# Nanobody substitutions against a thiamine-binding protein domain

The target is a thiamine-binding protein domain-containing protein from Actinomycetota.

Target sequence: MLNVEFTVEPFVEGSPGAHVTAAVAAVERCGLSVDFGPFGSSFSVTKEQLPEVIAELMRAAYGNGATYVSVDVGVA

Starting nanobody, numbered sequentially rather than by an antibody scheme: QLQLVESGGGLVQAGGSLRLSCTASGSTYKAGWFRQGPGKEREFVAYIDWDGIHKYYADSVKGRFTISRDNAKNTLYLQMNSLKSEDTAVYYCAAKSLDNPLDAVWGKGTRVTVSS

In silico complex, binder last:
């Protein structure tokens, strides 16, 4: 299993913006649970599924107004 | 367990400067500053990647505040210039450790008061 954290800018005070919500929804549509923190969102994934999830995440984020996305991936 | 200690808060005149420090007990990942003004919810101020290259600032502080880090000292900094009364708050650092990257750890806060 791999641990993934993604950060999507811009940050919107008080609530996630459409770009964040869309990115989270894209990950959830891949069957994964997303946890939230002060620096972004996180999930666990197999290395086999990871490429598809990242593609969907990036498509959703930048398609909905993201200006910067960072993704950190490490072995669990 | 990762521990964070802020310092450098105090009373400063409007237009002045302060530098906050946050010393961590170990190596950190993403790290940042948040603040809570009187009667307000905690709000984001700035964050910085582990390597110090990518930085992001809230619009209200952009151009006035600079976040930086010294990984050799496990220390995060916030340089605050051109301070305004609206900057009065308790400032908290938060960071993720390499050992538990899914949870953020918070410091106790340091008070900054900007007088007119």
């Amino acid at each position: 299993m791999l641990n993934v954290e993604f950060t999507v800018e811009p940050f919107v005070e008080g609530s996630p913006g459409a770009h964040v919500t869309a990115a989270v929804a894209a990950v959830e549509r891949c069957g994964l649970s997303v946890d939230f923190g002060p620096f972004g969102s996180s999930f666990s994934v197999t290395k086999e599924q990871l490429p598809e999830v990242i593609a969907e995440l990036m498509r959703a984020a930048y398609g909905n107004g993201a200006t910067y996305v960072s993704v950190d991936v490490g072995v669990a | 367990q990762l521990q964070l200690v802020e310092s450098g808060g105090g009373l400063v005149q409007a237009g002045g400067s302060l530098r906050l420090s946050c010393t961590a007990s170990g190596s950190t990942y993403k790290a940042g500053w948040f603040r809570q003004g009187p009667g307000k919810e905690r709000e984001f101020v700035a964050y910085i990647d582990w390597d110090g290259i990518h930085k992001y600032y809230a619009d209200s502080v952009k151009g006035r505040f600079t976040i930086s880090r010294d990984n050799a000292k496990n220390t995060l900094y916030l340089q605050m210039n051109s301070l305004k009364s609206e900057d009065t708050a308790v400032y908290y650092c938060a960071a993720k450790s390499l050992d538990n990257p899914l949870d953020a750890v918070w410091g106790k806060g340091t008070r900054v008061t900007v007088s007119s």

All structures and binding outcomes described here are computed predictions, not measurements.

## 1. p.Tyr47Gly

The substitution p.Tyr47Gly, at the edge of the binder's CDR2, is predicted to be harmful. Tyr47 lies against target Thr7, Phe11 and Phe39 and hydrogen-bonds to Glu9. Glycine has no side chain to do either job, and the candidate cannot be placed confidently on the target. The starting nanobody remains the working design.

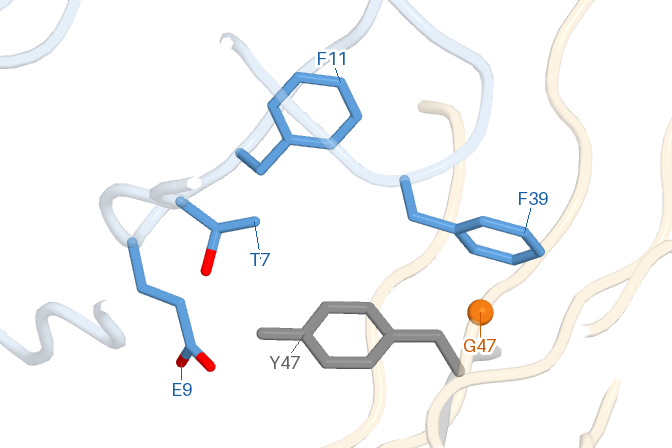
p.Tyr47Gly beside target Thr7, Glu9, Phe11 and Phe39, with the old side chain gray, the new residue orange and target residues blue. Here and below, any dashes link polar atoms that lie close in one sampled model; the description keeps to bonds found in a majority of the models.

## 2. p.Ala94Trp

At the base of CDR3, p.Ala94Trp is predicted to be harmful. The binder's alanine touches target Phe39 with just a methyl group. With tryptophan, no reliable binding arrangement emerges, which suggests that there is too little room for an indole ring.

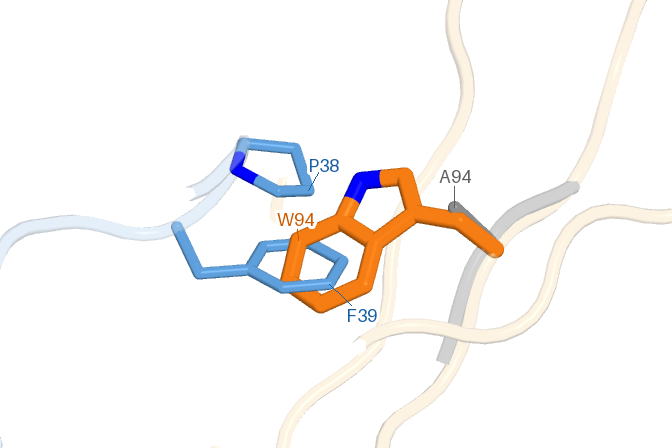
p.Ala94Trp, laid onto the earlier design's pose, near target Pro38 and Phe39.

## 3. p.His54Phe

The CDR2 candidate p.His54Phe is predicted to be harmful. Binder His54 rests against target Glu9 and Tyr68 and hydrogen-bonds to the glutamate. Phenylalanine keeps a flat ring but offers the carboxylate no donor, which may be why the modelled complex becomes uncertain.

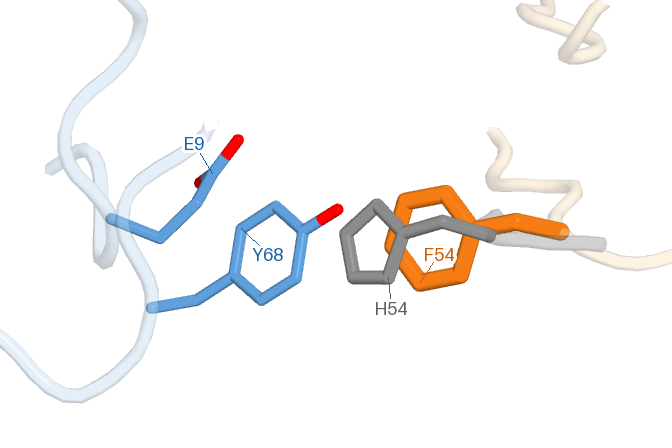
p.His54Phe with target Glu9 and Tyr68.

## 4. p.Tyr29Asn

In CDR1, p.Tyr29Asn is predicted to be helpful. The tyrosine merely leans on target Asp72, whereas the asparagine hydrogen-bonds to it, probably a better match for a charged carboxylate. Elsewhere, binder Pro101 gains contact with target Asn3, and binder Lys30 trades its hydrogen bond to target Thr7 for packing. Asn29 enters the working design.

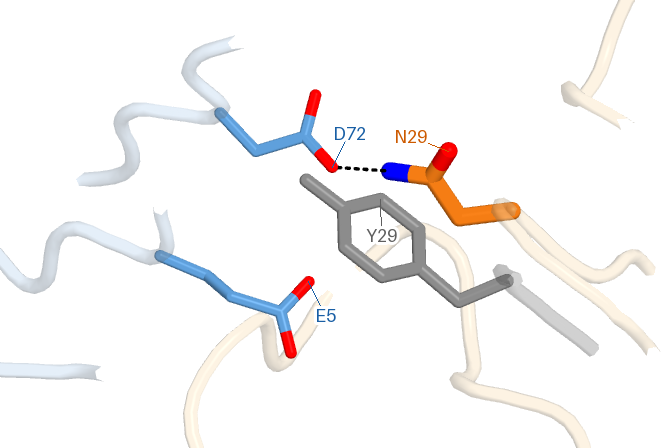
p.Tyr29Asn with target Glu5 and Asp72.

## 5. p.Ala94Trp with Asn29

Made in the new working design, p.Ala94Trp is predicted to be very harmful. Alanine again touches target Phe39, and the tryptophan candidate again finds no convincing fit. The same failure in two backgrounds strengthens the inference that space here is tight.

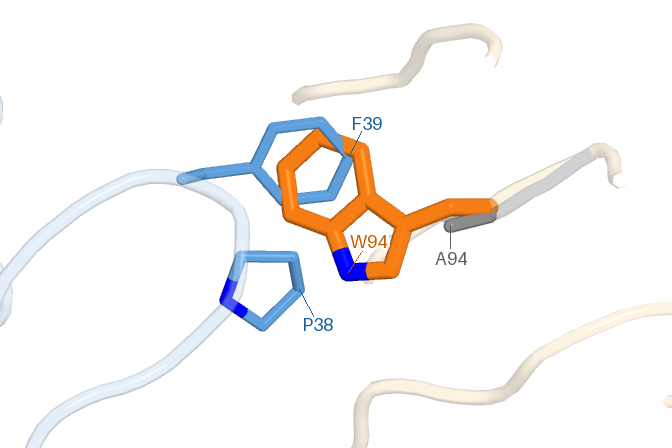
p.Ala94Trp, superimposed on the earlier design's pose, beside target Pro38 and Phe39.

## 6. p.Ala104Trp

Near the end of CDR3, p.Ala104Trp is predicted to be harmful. Binder Ala104 sits against Pro38 in a target loop. Tryptophan leaves the binding geometry unresolved, plausibly because its bulk keeps that loop from approaching the nanobody.

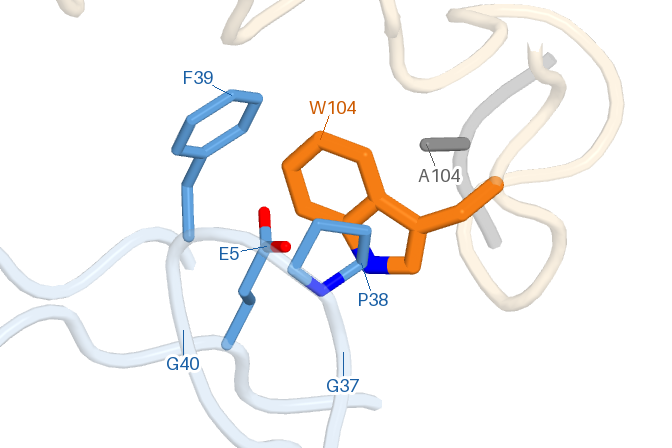
p.Ala104Trp with target Glu5 and the stretch from Gly37 to Gly40.

## 7. p.Tyr47Glu

The candidate carrying p.Tyr47Glu is predicted to be severely harmed. It gives up the ring that meets target Thr7, Phe11 and Phe39, and yields no dependable model of the complex. Placing an acid where tyrosine hydrogen-bonds to target Glu9 probably adds charge repulsion to the lost packing.

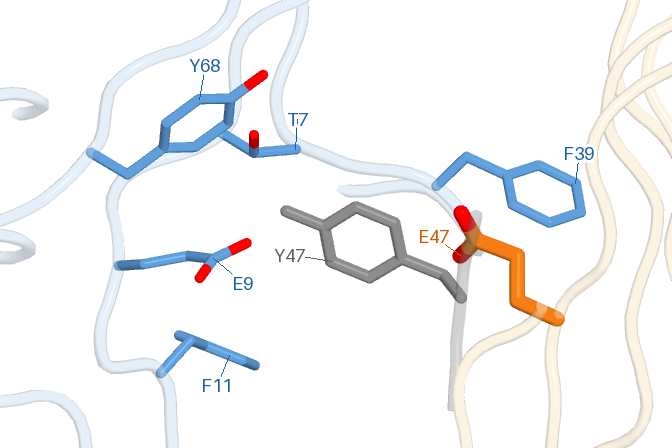
p.Tyr47Glu among target Thr7, Glu9, Phe11, Phe39 and Tyr68.

## 8. p.His54Arg

The substitution p.His54Arg is predicted to be harmful. Arginine keeps the contact with target Tyr68 and replaces histidine's hydrogen bond to Glu9 with a salt bridge. However, binder Tyr47 loses its bond to that glutamate and its contact with target Thr7, and binder Asn29 loses its bond to target Asp72. These losses appear to outweigh the new ion pair.

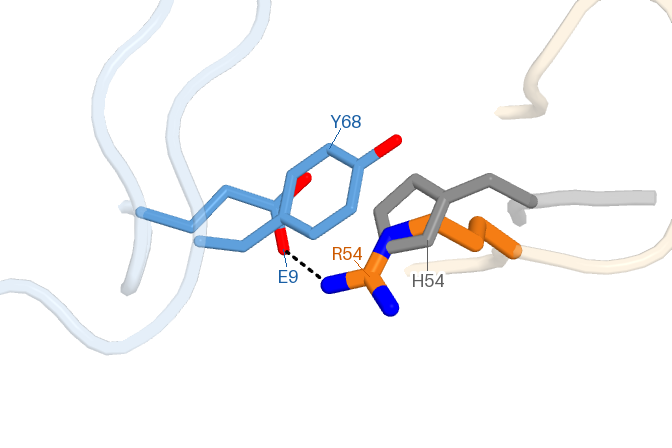
p.His54Arg beside target Glu9 and Tyr68.

## 9. p.Asn29Asp

For p.Asn29Asp, the predicted effect is strongly harmful. Aspartate is nearly the same shape as asparagine, but replaces the amide that hydrogen-bonds to target Asp72 with a negative charge. Repulsion between the two carboxylates could explain why the candidate has no trustworthy bound position.

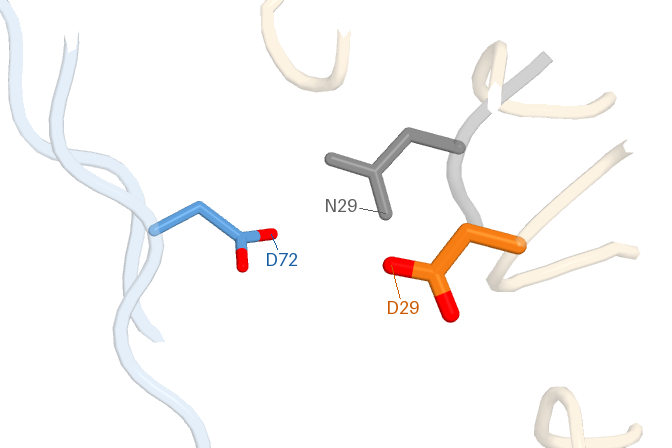
p.Asn29Asp with target Asp72.

## 10. p.Lys96Met

Within CDR3, p.Lys96Met is predicted to be helpful. Lysine forms salt bridges with target Glu5 and Asp72 while lying against Glu5 and Phe39. Methionine forfeits the bridges, keeps that packing and adds target Pro38, so a nonpolar chain seems better suited beside the proline and phenylalanine rings.

Binder Lys30 also recovers its hydrogen bond to target Thr7 in place of packing, while binder Tyr47 and Pro101 gain packing against target Glu9 and Val73, respectively. Met96 joins Asn29 in the working design.

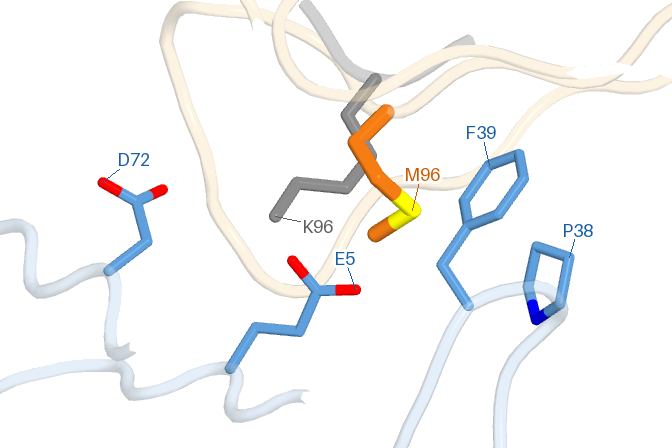
p.Lys96Met among target Glu5, Pro38, Phe39 and Asp72.

## 11. p.Lys30Leu

The CDR1 substitution p.Lys30Leu is predicted to be highly harmful. Lysine's hydrocarbon stem and amino tip let it both touch target Phe39 and hydrogen-bond to Thr7 and Ser70. Leucine cannot supply those bonds, a likely reason that the candidate settles into no credible complex.

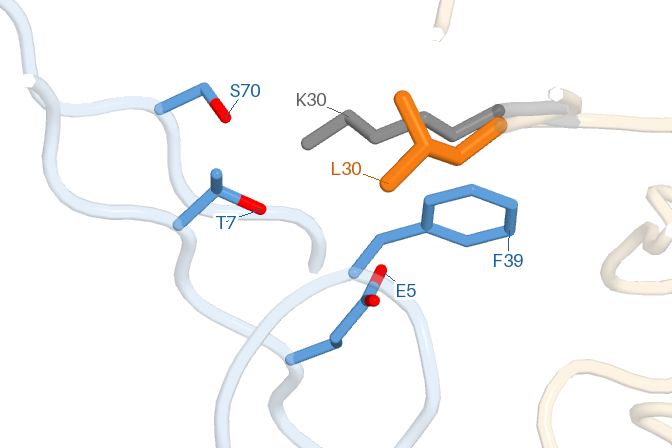
p.Lys30Leu, laid onto the earlier design's pose, with target Glu5, Thr7, Phe39 and Ser70.

## 12. p.Asn29Lys

The substitution p.Asn29Lys is predicted to be harmless, leaving the candidate about level with the working design. Lysine lies against target Asp72 and forms a salt bridge in place of asparagine's hydrogen bond. Any gain may be offset elsewhere: binder Lys30 loses its bond to target Thr7, and binder Asn100 and Pro101 lose their interactions with target Asn3. Asn29 stays.

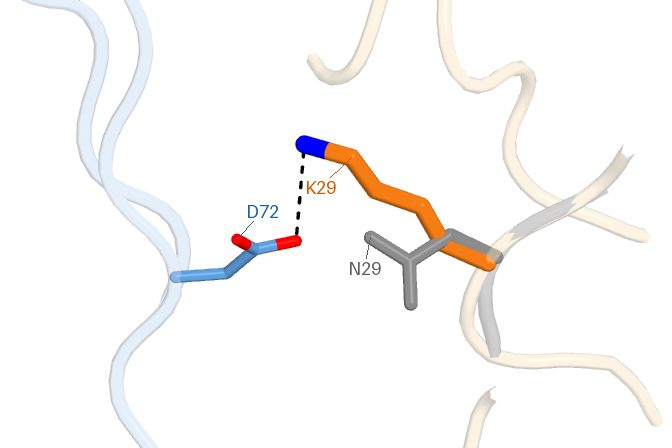
p.Asn29Lys beside target Asp72.

## 13. p.Leu102Met

In CDR3, p.Leu102Met is predicted to be harmful. Leucine touches target Asn3 and Ser42, while methionine keeps Ser42 but exchanges Asn3 for Asp35. Hydrogen bonds from binder Lys30 to target Thr7 and binder Asn100 to target Asn3 disappear, as does binder Tyr47's packing against target Glu9. The more flexible chain may seat the loop less well.

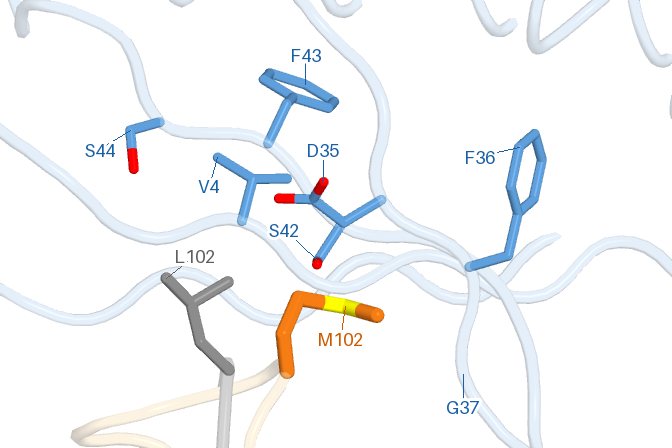
p.Leu102Met near target Val4, Asp35, Ser42 and Ser44.

## 14. p.Met96Arg

Returning a positive charge to this position through p.Met96Arg is predicted to be harmful. Arginine still touches target Glu5 and Phe39 and adds a salt bridge to Glu5, but loses Pro38. Binder Lys30, Tyr47 and Asn100 suffer the same losses as in the previous candidate. With methionine ahead of both lysine and arginine, nonpolar packing seems to matter more here than charge pairing.

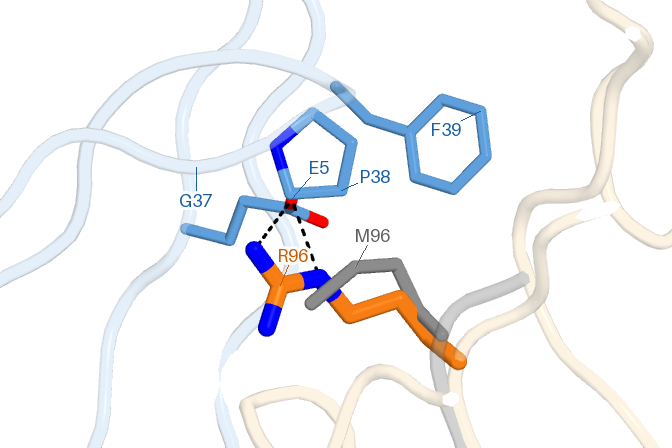
p.Met96Arg with target Glu5, Gly37, Pro38 and Phe39.

## 15. p.Ala104Leu

For p.Ala104Leu, the prediction is a harmful effect. Leucine reaches target Phe39 as well as alanine's partner, Pro38. Yet binder Met96 loses contact with that proline, and binder Asn29 and Asn100 lose their hydrogen bonds to target Asp72 and Asn3. As with tryptophan, extra bulk appears to disturb the surrounding fit.

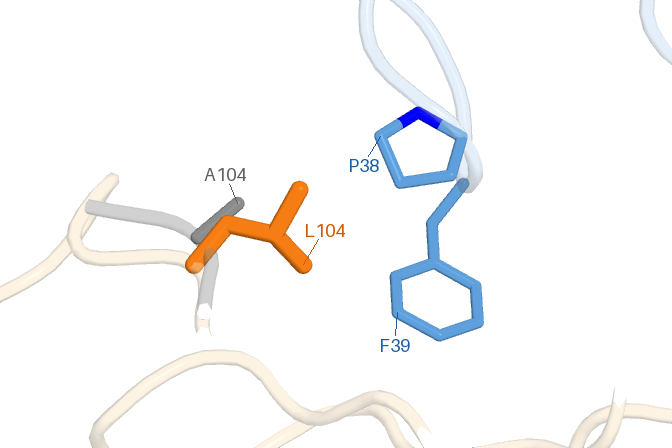
p.Ala104Leu beside target Pro38 and Phe39.

## 16. p.Tyr47His

The ring exchange p.Tyr47His is predicted to be very harmful. Of tyrosine's target partners, Thr7, Glu9, Phe11 and Phe39, histidine retains only Phe39, probably because it is too short to span the site. Binder Met96 also loses target Pro38, and binder Lys30 and Asn100 lose their bonds to target Thr7 and Asn3.

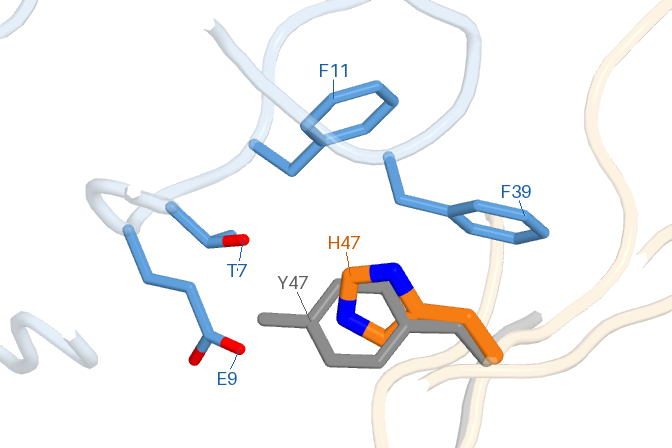
p.Tyr47His among target Thr7, Glu9, Phe11 and Phe39.

## 17. p.His54Tyr

The substitution p.His54Tyr is predicted to be severely harmful. Histidine's fit against target Glu9 and Tyr68 gives way to a complex that cannot be modelled with confidence. Tyrosine can donate a hydrogen bond, but from much farther out. Together with phenylalanine and arginine, it suggests that the glutamate needs a compact donor at this position.

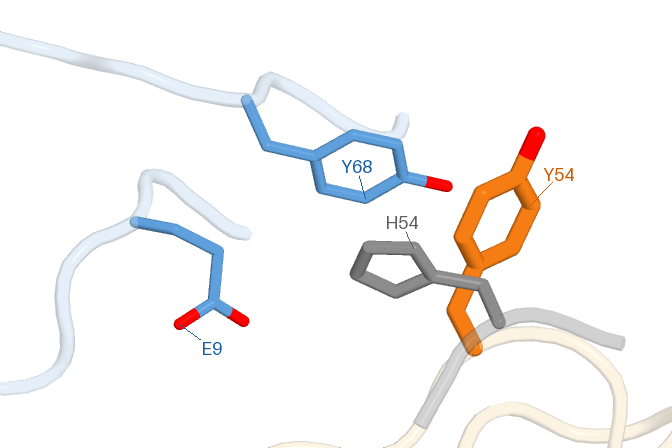
p.His54Tyr with target Glu9 and Tyr68.

## 18. p.Tyr47Arg

Introducing p.Tyr47Arg is predicted to be harmful. Arginine forms a salt bridge with target Glu9 and keeps Phe39, but lacks tyrosine's contacts with Thr7 and Phe11. Binder Lys30 gains salt bridges to target Glu5 and Asp72, while binder Asn100 loses its bond to target Asn3 and binder Pro101 parts from target Asp72 and Val73. The added ion pairs apparently do not repay these losses.

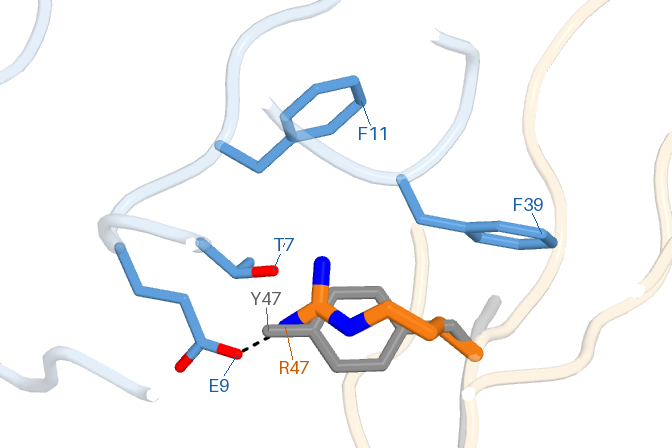
p.Tyr47Arg beside target Thr7, Glu9, Phe11 and Phe39.

## 19. p.Pro101Ile

The CDR3 substitution p.Pro101Ile is predicted to be helpful. Isoleucine keeps proline's contacts with target Asn3, Asp72 and Val73 and drops Gly74, so its own contacts do not explain the gain. Binder Lys30 acquires salt bridges to target Glu5 and Asp72 and packing against Thr7, although binder Asn100 loses its bond to target Asn3 and binder Leu102 leaves target Ser42. Releasing proline's backbone constraint may let the interface settle differently. Ile101 is carried forward.

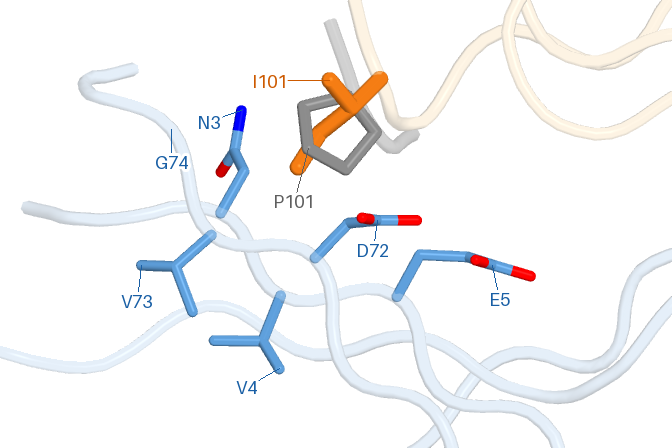
p.Pro101Ile with target Asn3, Glu5, Asp72, Val73 and Gly74.

## What the predictions favor

The best design combines p.Tyr29Asn, p.Lys96Met and p.Pro101Ile. Its predicted binding is far better than that of the starting nanobody, and its interface is modelled with moderate confidence.

Final sequence: QLQLVESGGGLVQAGGSLRLSCTASGSTNKAGWFRQGPGKEREFVAYIDWDGIHKYYADSVKGRFTISRDNAKNTLYLQMNSLKSEDTAVYYCAAMSLDNILDAVWGKGTRVTVSS

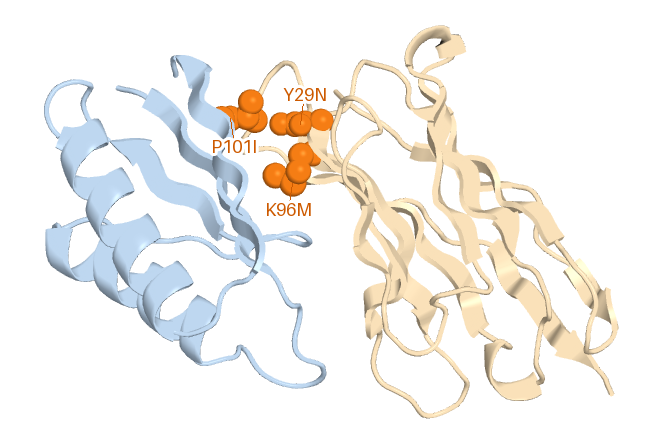
The whole final complex, with the target pale blue, the binder pale orange and side chains that differ from the start as orange spheres.

Along the target's strands, the predictions favor well-placed hydrogen-bond donors. Binder Tyr47 and His54 share target Glu9, with the tyrosine also spanning Thr7, Phe11 and Phe39. Binder Lys30 links target Glu5, Thr7, Ser70 and Asp72. Every replacement tried at these three positions is predicted to be harmful. Opposite target Asp72, binder position 29 does about equally well with asparagine or lysine.

Around target Pro38 and Phe39, the models prefer nonpolar side chains of limited size: methionine at binder position 96 and alanine at 94 and 104. Beside target Asn3, they favor the binder's branched Ile101 and Leu102. Binder Phe34, Phe44, Tyr56 and Trp106 add aromatic contacts with the target's loops, though no candidate tests them.

The predictions argue against acids at binder positions 29 and 47, extra bulk at 94 and 104, and larger rings at 54. Although this face of the target is acidic, they also disfavor arginine at 47, 54 and 96, where each new salt bridge comes at the cost of existing packing and hydrogen bonds.